The target is a TetR family transcriptional regulator from Pseudomonas.

Target sequence: MLPQQPTLRDALTLIVEMIVTEHRIAPALHKAIHEELPSTVRHMAKDEEHLQRQFSQVLRPFMKNVPDPELSIYLMGVAAHAIIHTVTADRPDLLGNPRFVIEVVTLLENYLSRTDEGISG

Starting binder sequence: SQSLVESVLDFILNYIEDEPDATFAAFLEPFDALAREIYQQYLDDFKEDYGIPLPDDAARELWRHIKKVFSKGAELYQVLKAMQ

Modelled complex:
């Protein structure tokens, strides 16, 4: 087997897996602390900017040929958070489905790896 | 507040910056210690908030998820080191 260089998909898969796994913790604890959780969590709503900066630090090395990598990572982060938070609320069964991670990663990778073909004008 | 994933990513990114020449074994020692510290924090917080220990099944589930996040974080550390 040839030595493999890590890819954008490798990094995205690991990040998405970590986030999806984290979101499975809250349901188990949420049942036990339900009265406390709604009021505490309503806008502990994440320091989205910190996580976005972490995404940039992790993903930028894989995106050297992307025209505006900061904007692309920002939009990817907003989209990924919206997907996972919505699924956690509406379809938590999907968090345990390995196909869910594959689909999210595919969506994000296709966006981040796209060329300027649709914009060359 | 800082989420579990944010804590893991902070550790990895800070460690790469602070210890650029460290071996994987050196990284894993404090990284695994952080996992146990975070697990204990969850247990302590639950007991303080609700007066009883987290039931054993829930504690095992919690630890399994924490370990999985950290396992993927260790893989991510290796990915990032390979990019340097």
């Amino acid at each position: 087997m040839l030595p493999q260089q890590p890819t954008l998909r490798d990094a995205l898969t690991l990040i998405v897996e970590m986030i999806v796994t984290e979101h499975r913790i809250a349901p188990a604890l949420h049942k036990a602390i339900h009265e406390e959780l709604p009021s505490t969590v309503r806008h502990m709503a994440k320091d989205e900017e910190h996580l976005q900066r972490q995404f940039s630090q992790v993903l930028r090395p894989f995106m050297k040929n992307v025209p505006d990598p900061e904007l692309s990572i920002y939009l990817m982060g907003v989209a990924a958070h919206a997907i996972i938070h919505t699924v956690t609320a509406d379809r938590p069964d999907l968090l345990g489905n390995p196909r869910f991670v594959i689909e999210v990663v595919t969506l994000l990778e296709n966006y981040l790896s796209r060329t300027d073909e649709g914009i060359s004008g | 507040s800082q989420s579990l994933v944010e804590s893991v990513l902070d550790f990895i990114l800070n460690y790469i910056e602070d210890e650029p020449d460290a071996t994987f074994a050196a990284f894993l020692e404090p990284f695994d210690a952080l996992a146990r510290e975070i697990y204990q924090q969850y247990l302590d917080d639950f007991k303080e908030d609700y007066g009883i220990p987290l039931p054993d099944d829930a504690a095992r589930e919690l630890w399994r998820h924490i370990k999985k996040v950290f396992s993927k974080g260790a893989e991510l550390y290796q990915v990032l080191k390979a990019m340097q």

All structures and outcomes here are a model's predictions, plausible but unverified by measurement.

## Round 1: E75→R

Binder E75, in helix 3, rests against target L14. What E75→R is predicted to do to binding is leave it about as is, so the starting binder remains the working design. Arginine still touches L14, probably because both side chains have a greasy stem, while binder L76 loses target V58.

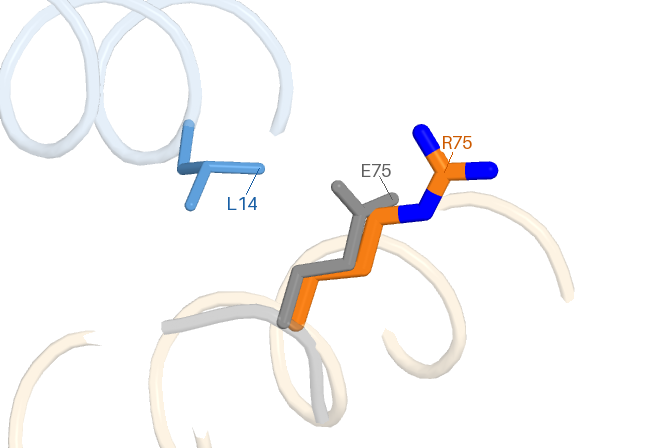
E75→R beside target L14, with the old side chain gray, the new one orange and target residues blue. The close-ups each come from a single predicted structure, whose polar contacts are dashed; only those that persist from model to model count as bonds in the text.

## Round 2: L62→R

Binder L62, also in helix 3, sits on target I25. The L62→R variant is predicted to be a far worse binder than the working design and is dropped. The model cannot place it reliably, perhaps because a charged group suits this hydrophobic spot poorly.

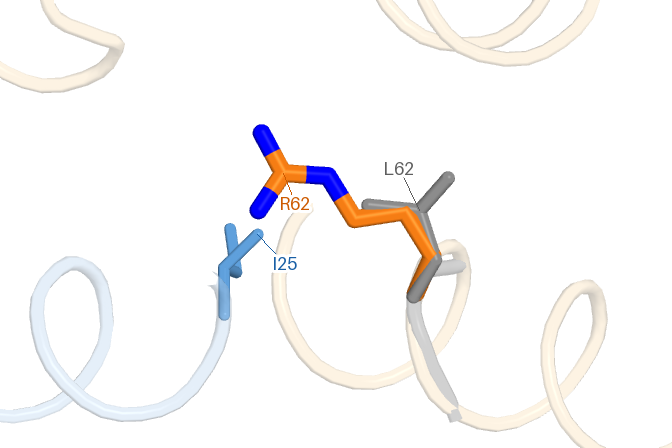
L62→R near target I25, overlaid on the earlier pose.

## Round 3: H65→N

Binder H65, in helix 3, touches target T21, R24 and I25. In the model, H65→N makes the binder stickier, and this becomes the working design. Asparagine keeps T21 and I25 but lets go of R24. A small, neutral side chain may fit better beside that arginine. The gain comes despite two new like-charge approaches, binder E6 to target D47 and binder K68 to target R24.

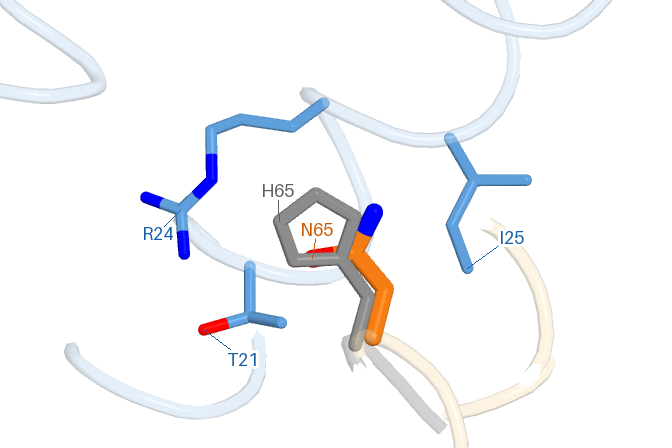
H65→N with target T21, R24 and I25.

## Round 4: A82→V

Binder A82, late in helix 3, meets target loop residue P6. The predicted binding outlook for A82→V is negative, so alanine stays. Valine still touches P6, but far away, binder Q2 loses its hydrogen bond to target H50 and binder E6 loses target Q54, while binder V5 gains target L51. The extra bulk may nudge the whole binder.

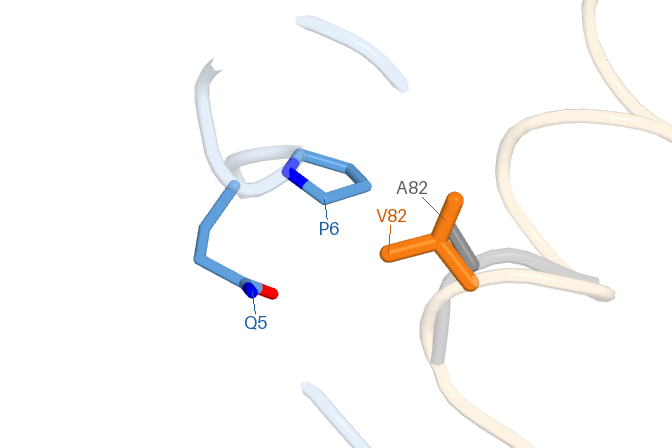
A82→V with target Q5 and P6.

## Round 5: L62→I

This replacement swaps the binder leucine on target I25 for its isomer. Judged against the working design, the L62→I variant's predicted hold is far looser, and it is discarded. Isoleucine reaches target I25 and L29, and binder P55 and E61 gain target A32 and A28. However, binder L13 and L80 lose target Q54 and V58. Branching close to the backbone may change how helix 3 settles, so hydrophobicity alone seems insufficient.

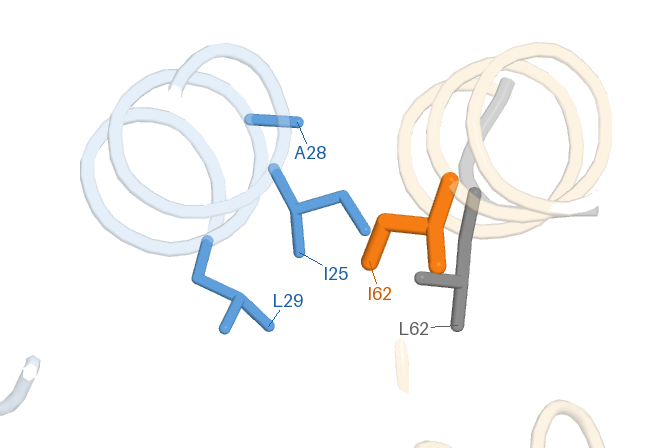
L62→I with target I25, A28 and L29.

## Round 6: N65→K

Binder N65 lies against target T21 and I25. The expected effect of N65→K is to weaken binding, so asparagine is retained. Lysine keeps both contacts and also reaches target R24, where two positive charges plausibly repel.

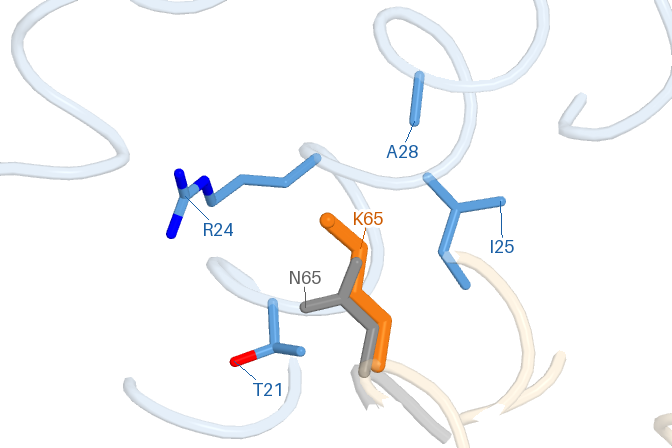
N65→K with target T21, R24, I25 and A28.

## Round 7: I52→E

Binder I52 sits in the loop between helices 2 and 3, with no consistent target contact. The I52→E variant comes out as a better predicted binder and becomes the working design, now carrying H65→N and I52→E. Glutamate makes no lasting contact either, so the interface doesn't explain the gain. An exposed loop position may simply prefer a polar residue.

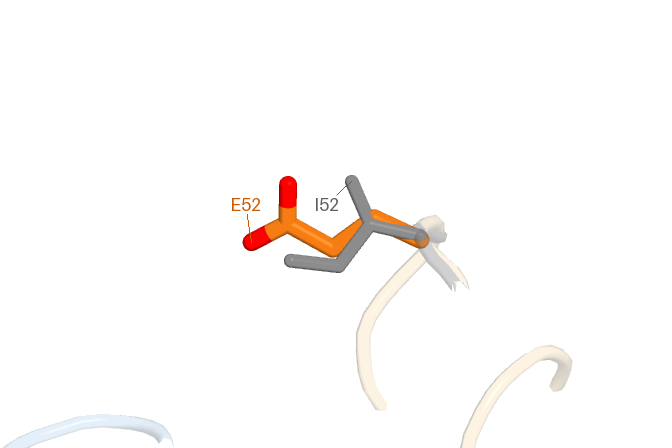
I52→E, with no target residue close enough to draw.

## Round 8: L54→E

Binder L54, in the same loop, leans on target L29. L54→E renders the modelled binder far less sticky and is not kept. No dependable pose emerges. Unlike position 52, this one faces a hydrophobic target residue, where shielding a carboxylate from water is probably costly.

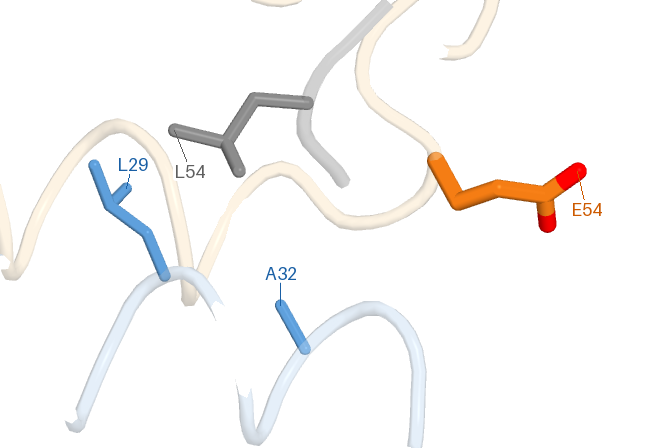
L54→E near target L29 and A32, overlaid on the earlier pose.

## Round 9: K72→V

Binder K72, in helix 3, lies along target L14, E17 and M18 and forms a salt bridge with E17. For K72→V, the computed binding outlook is strongly negative, so lysine stays. The binder shifts, leaving valine against target L29. Binder S3 and L4 lose their hydrogen bonds to target E22, and binder L13 leaves target Q54. Valine has neither lysine's reach nor its charge, which likely removes an anchor.

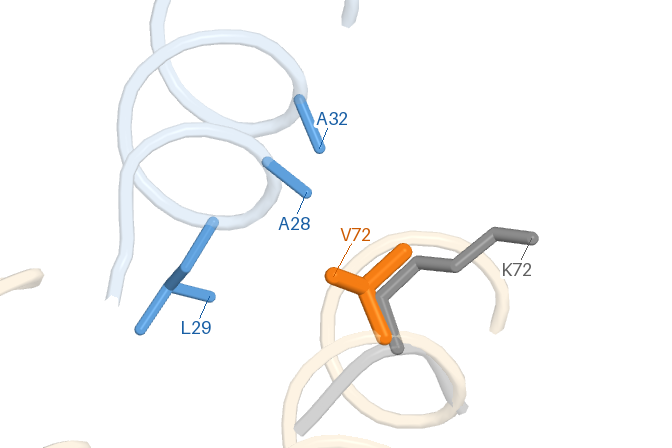
K72→V with target A28, L29 and A32, the old binder overlaid on the new pose.

## Round 10: L62→R

Arginine again replaces the binder leucine on target I25, now alongside N65 and E52. Compared with the working design, the L62→R variant's modelled grip is looser, and it is set aside. Arginine finds no stable partner. Binder Y42, F46 and D57 gain target L29, A32 and A28, but binder Q2, S3 and D10 lose hydrogen bonds to target H50 or E22. Leucine's fit on I25 appears hard to reproduce.

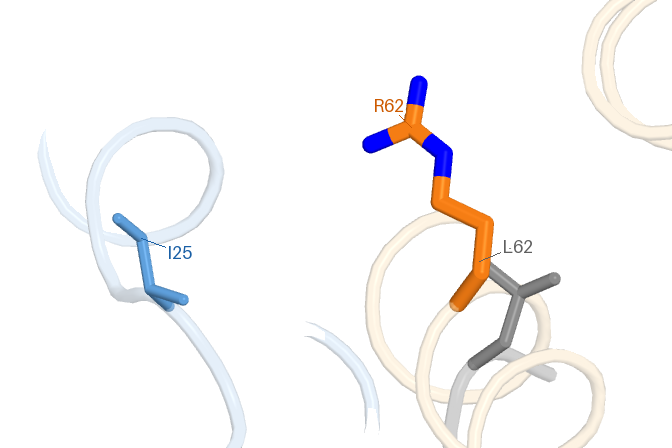
L62→R near target I25.

## Round 11: L54→P

Proline replaces the binder loop leucine that contacts target L29. L54→P is predicted to leave binding roughly unchanged, and the working design keeps leucine. Proline only grazes L29, but binder F46 and L62 now touch it. Those neighbours may compensate, and proline, unlike glutamate, brings no charge to this patch.

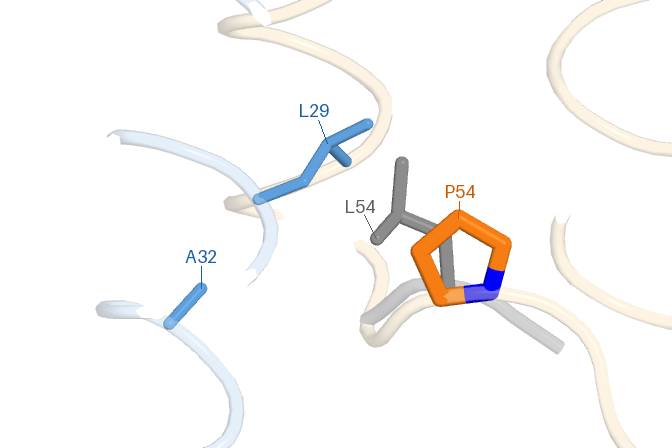
L54→P with target L29 and A32.

## Round 12: M83→Q

Binder M83, at the end of helix 3, nestles against target P6, P61 and F62. The M83→Q variant is expected to bind about as well as the working design and is not adopted. Glutamine loses P6 but keeps P61 and F62, suggesting that a polar side chain of similar size is acceptable here.

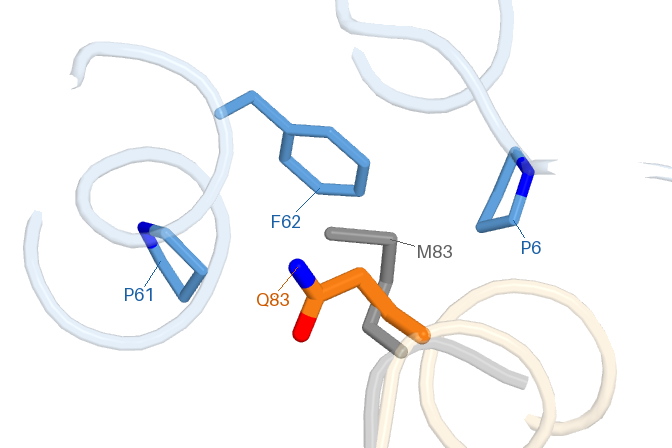
M83→Q with target P6, P61 and F62.

## Round 13: M83→V

Valine now replaces the binder methionine on target P6, P61 and F62. In the prediction, M83→V makes the binder no more or less sticky, so methionine remains. Valine reaches all three residues, so methionine's length seems unnecessary.

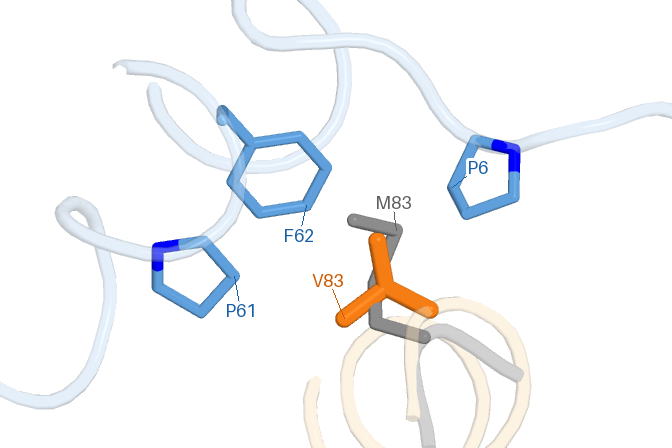
M83→V with target P6, P61 and F62.

## Round 14: M83→F

Phenylalanine takes the same binder position, facing target P6, P61 and F62. The modelled binding outlook for M83→F is strongly negative, and it is dropped. The variant has no trustworthy placement. Since glutamine and valine both fit, a large rigid ring may simply lack room.

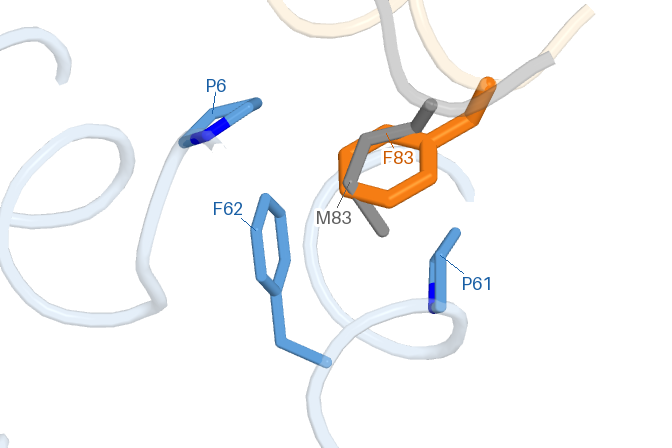
M83→F near target P6, P61 and F62, overlaid on the earlier pose.

## Round 15: K72→R

Binder K72 spans target L14, E17 and M18, pairing with E17's negative charge. Against the working design, the K72→R variant's predicted hold is neither firmer nor looser, so lysine stays. Arginine preserves all three contacts and the salt bridge, although binder S3 loses its hydrogen bond to target E22. Set beside valine, this suggests that a long stem with a positive tip is what matters.

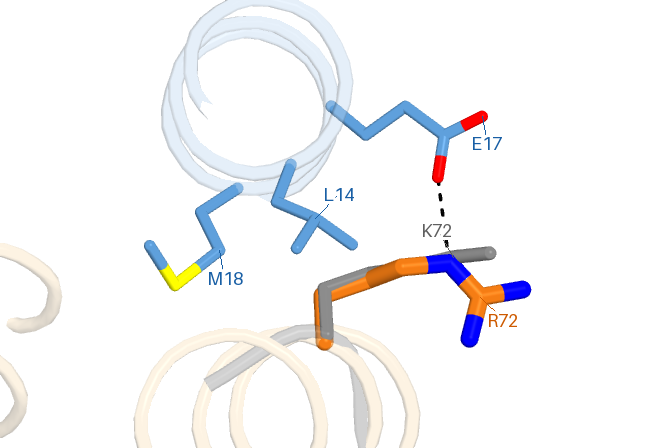
K72→R with target L14, E17 and M18.

## Round 16: D10→L

Binder D10, in helix 1, hydrogen-bonds to target H50 and Q54 and rests against H50. What D10→L does to computed binding is leave it about level, and it is not carried forward. The pose moves, however. Leucine meets target L51, and binder L13 gains target L51, F55 and a backbone hydrogen bond to Q54. Binder Q2 and E6 lose target H50, and E6 also leaves L51. New hydrophobic packing may offset the lost polar contacts.

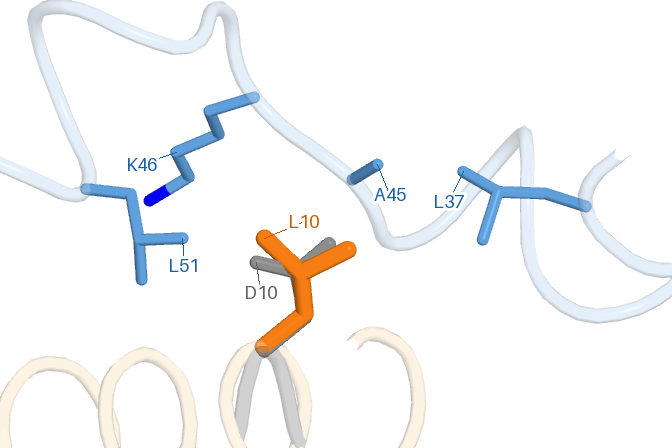
D10→L with target L37, A45, K46 and L51, the old binder overlaid on the new pose.

## Round 17: N65→M

Methionine replaces the binder asparagine on target T21 and I25. The N65→M variant is predicted to be about as good a binder as the working design, which keeps asparagine. Methionine holds both contacts and adds target R24. Touching R24 is apparently harmless in itself, which points to charge as lysine's problem.

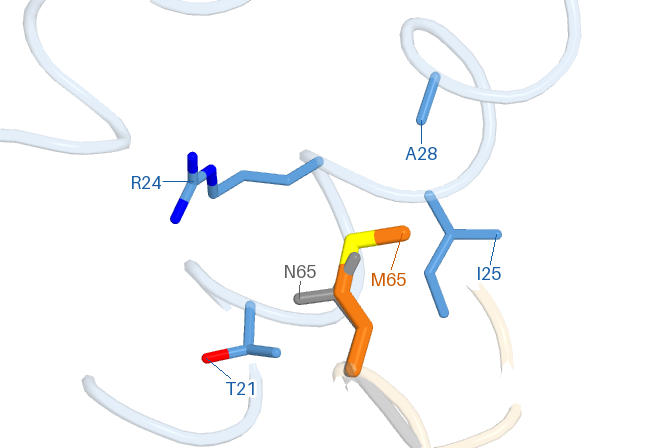
N65→M with target T21, R24, I25 and A28.

## Round 18: E75→Q

Binder E75 still rests on target L14. E75→Q leaves the modelled binder about as sticky as before and is not taken up. Glutamine keeps the L14 contact, so the negative charge seems dispensable.

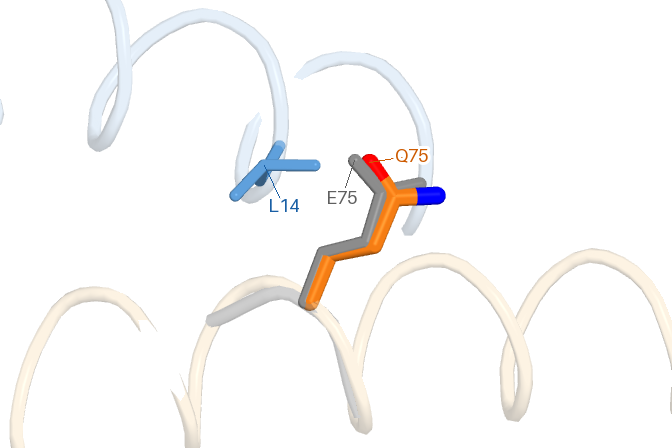
E75→Q beside target L14.

## Round 19: E75→R

Arginine again replaces the binder glutamate on target L14, this time with N65 and E52 present. The predicted binding outlook for E75→R is strongly negative, so glutamate stays. The model finds no convincing pose. The contacts don't explain the difference from round 1, which may reflect the changed background or uncertainty in the prediction.

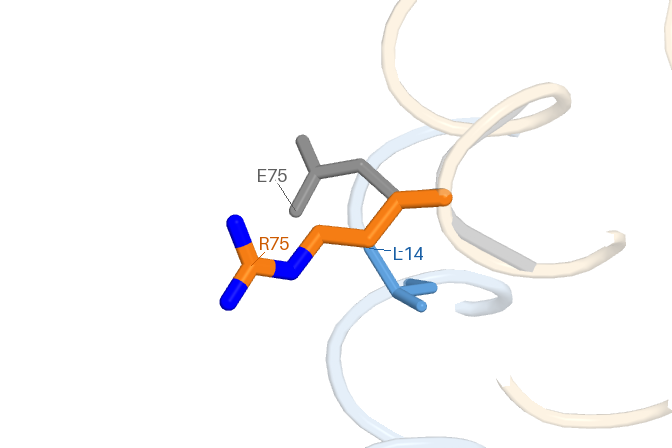
E75→R near target L14, overlaid on the earlier pose.

## The resulting design

The best design is the one from round 7, carrying H65→N and I52→E. It is predicted to bind far better than the starting binder, with a confidently modelled interface.

Final binder sequence: SQSLVESVLDFILNYIEDEPDATFAAFLEPFDALAREIYQQYLDDFKEDYGEPLPDDAARELWRNIKKVFSKGAELYQVLKAMQ

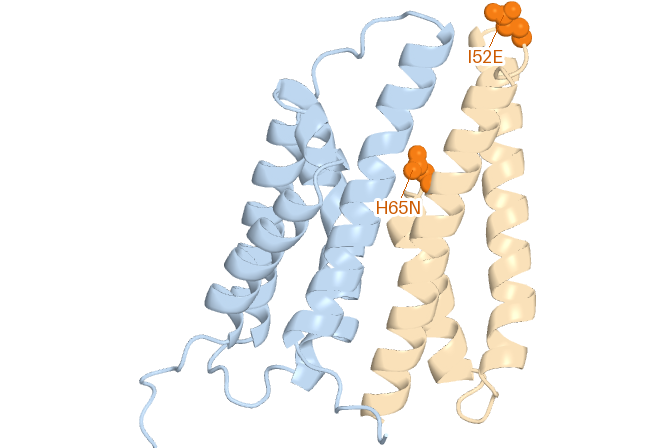
The whole final complex, with the target pale blue, the binder pale orange and the changed side chains as orange spheres.

## What this target wants

Along binder helix 3, the predictions favor leucine specifically at 62, on target I25, and a long, positive side chain at 72, paired with target E17. At 65, beside target R24, they favor an uncharged residue, with asparagine and methionine both ahead of the alternatives tried. Near target P6, they favor alanine at 82 and methionine, valine or glutamine at 83. Position 75 takes glutamate or glutamine.

In the binder loop, they favor leucine or proline at 54, facing target L29, and glutamate over isoleucine at 52. The binder's N-terminal stretch supplies hydrogen bonds to target E22, H50 and Q54, several of which disappear in variants with weaker predicted binding, though D10 can give way to leucine in a shifted pose. Binder Y42, F46 and Y50 cover target I25 and I33 but are untested.

The predictions argue against arginine or isoleucine at binder position 62, glutamate at 54, lysine at 65, valine at 72 or 82, and phenylalanine at 83. Arginine at 75 is risky, since its predicted effect differs sharply between the two backgrounds.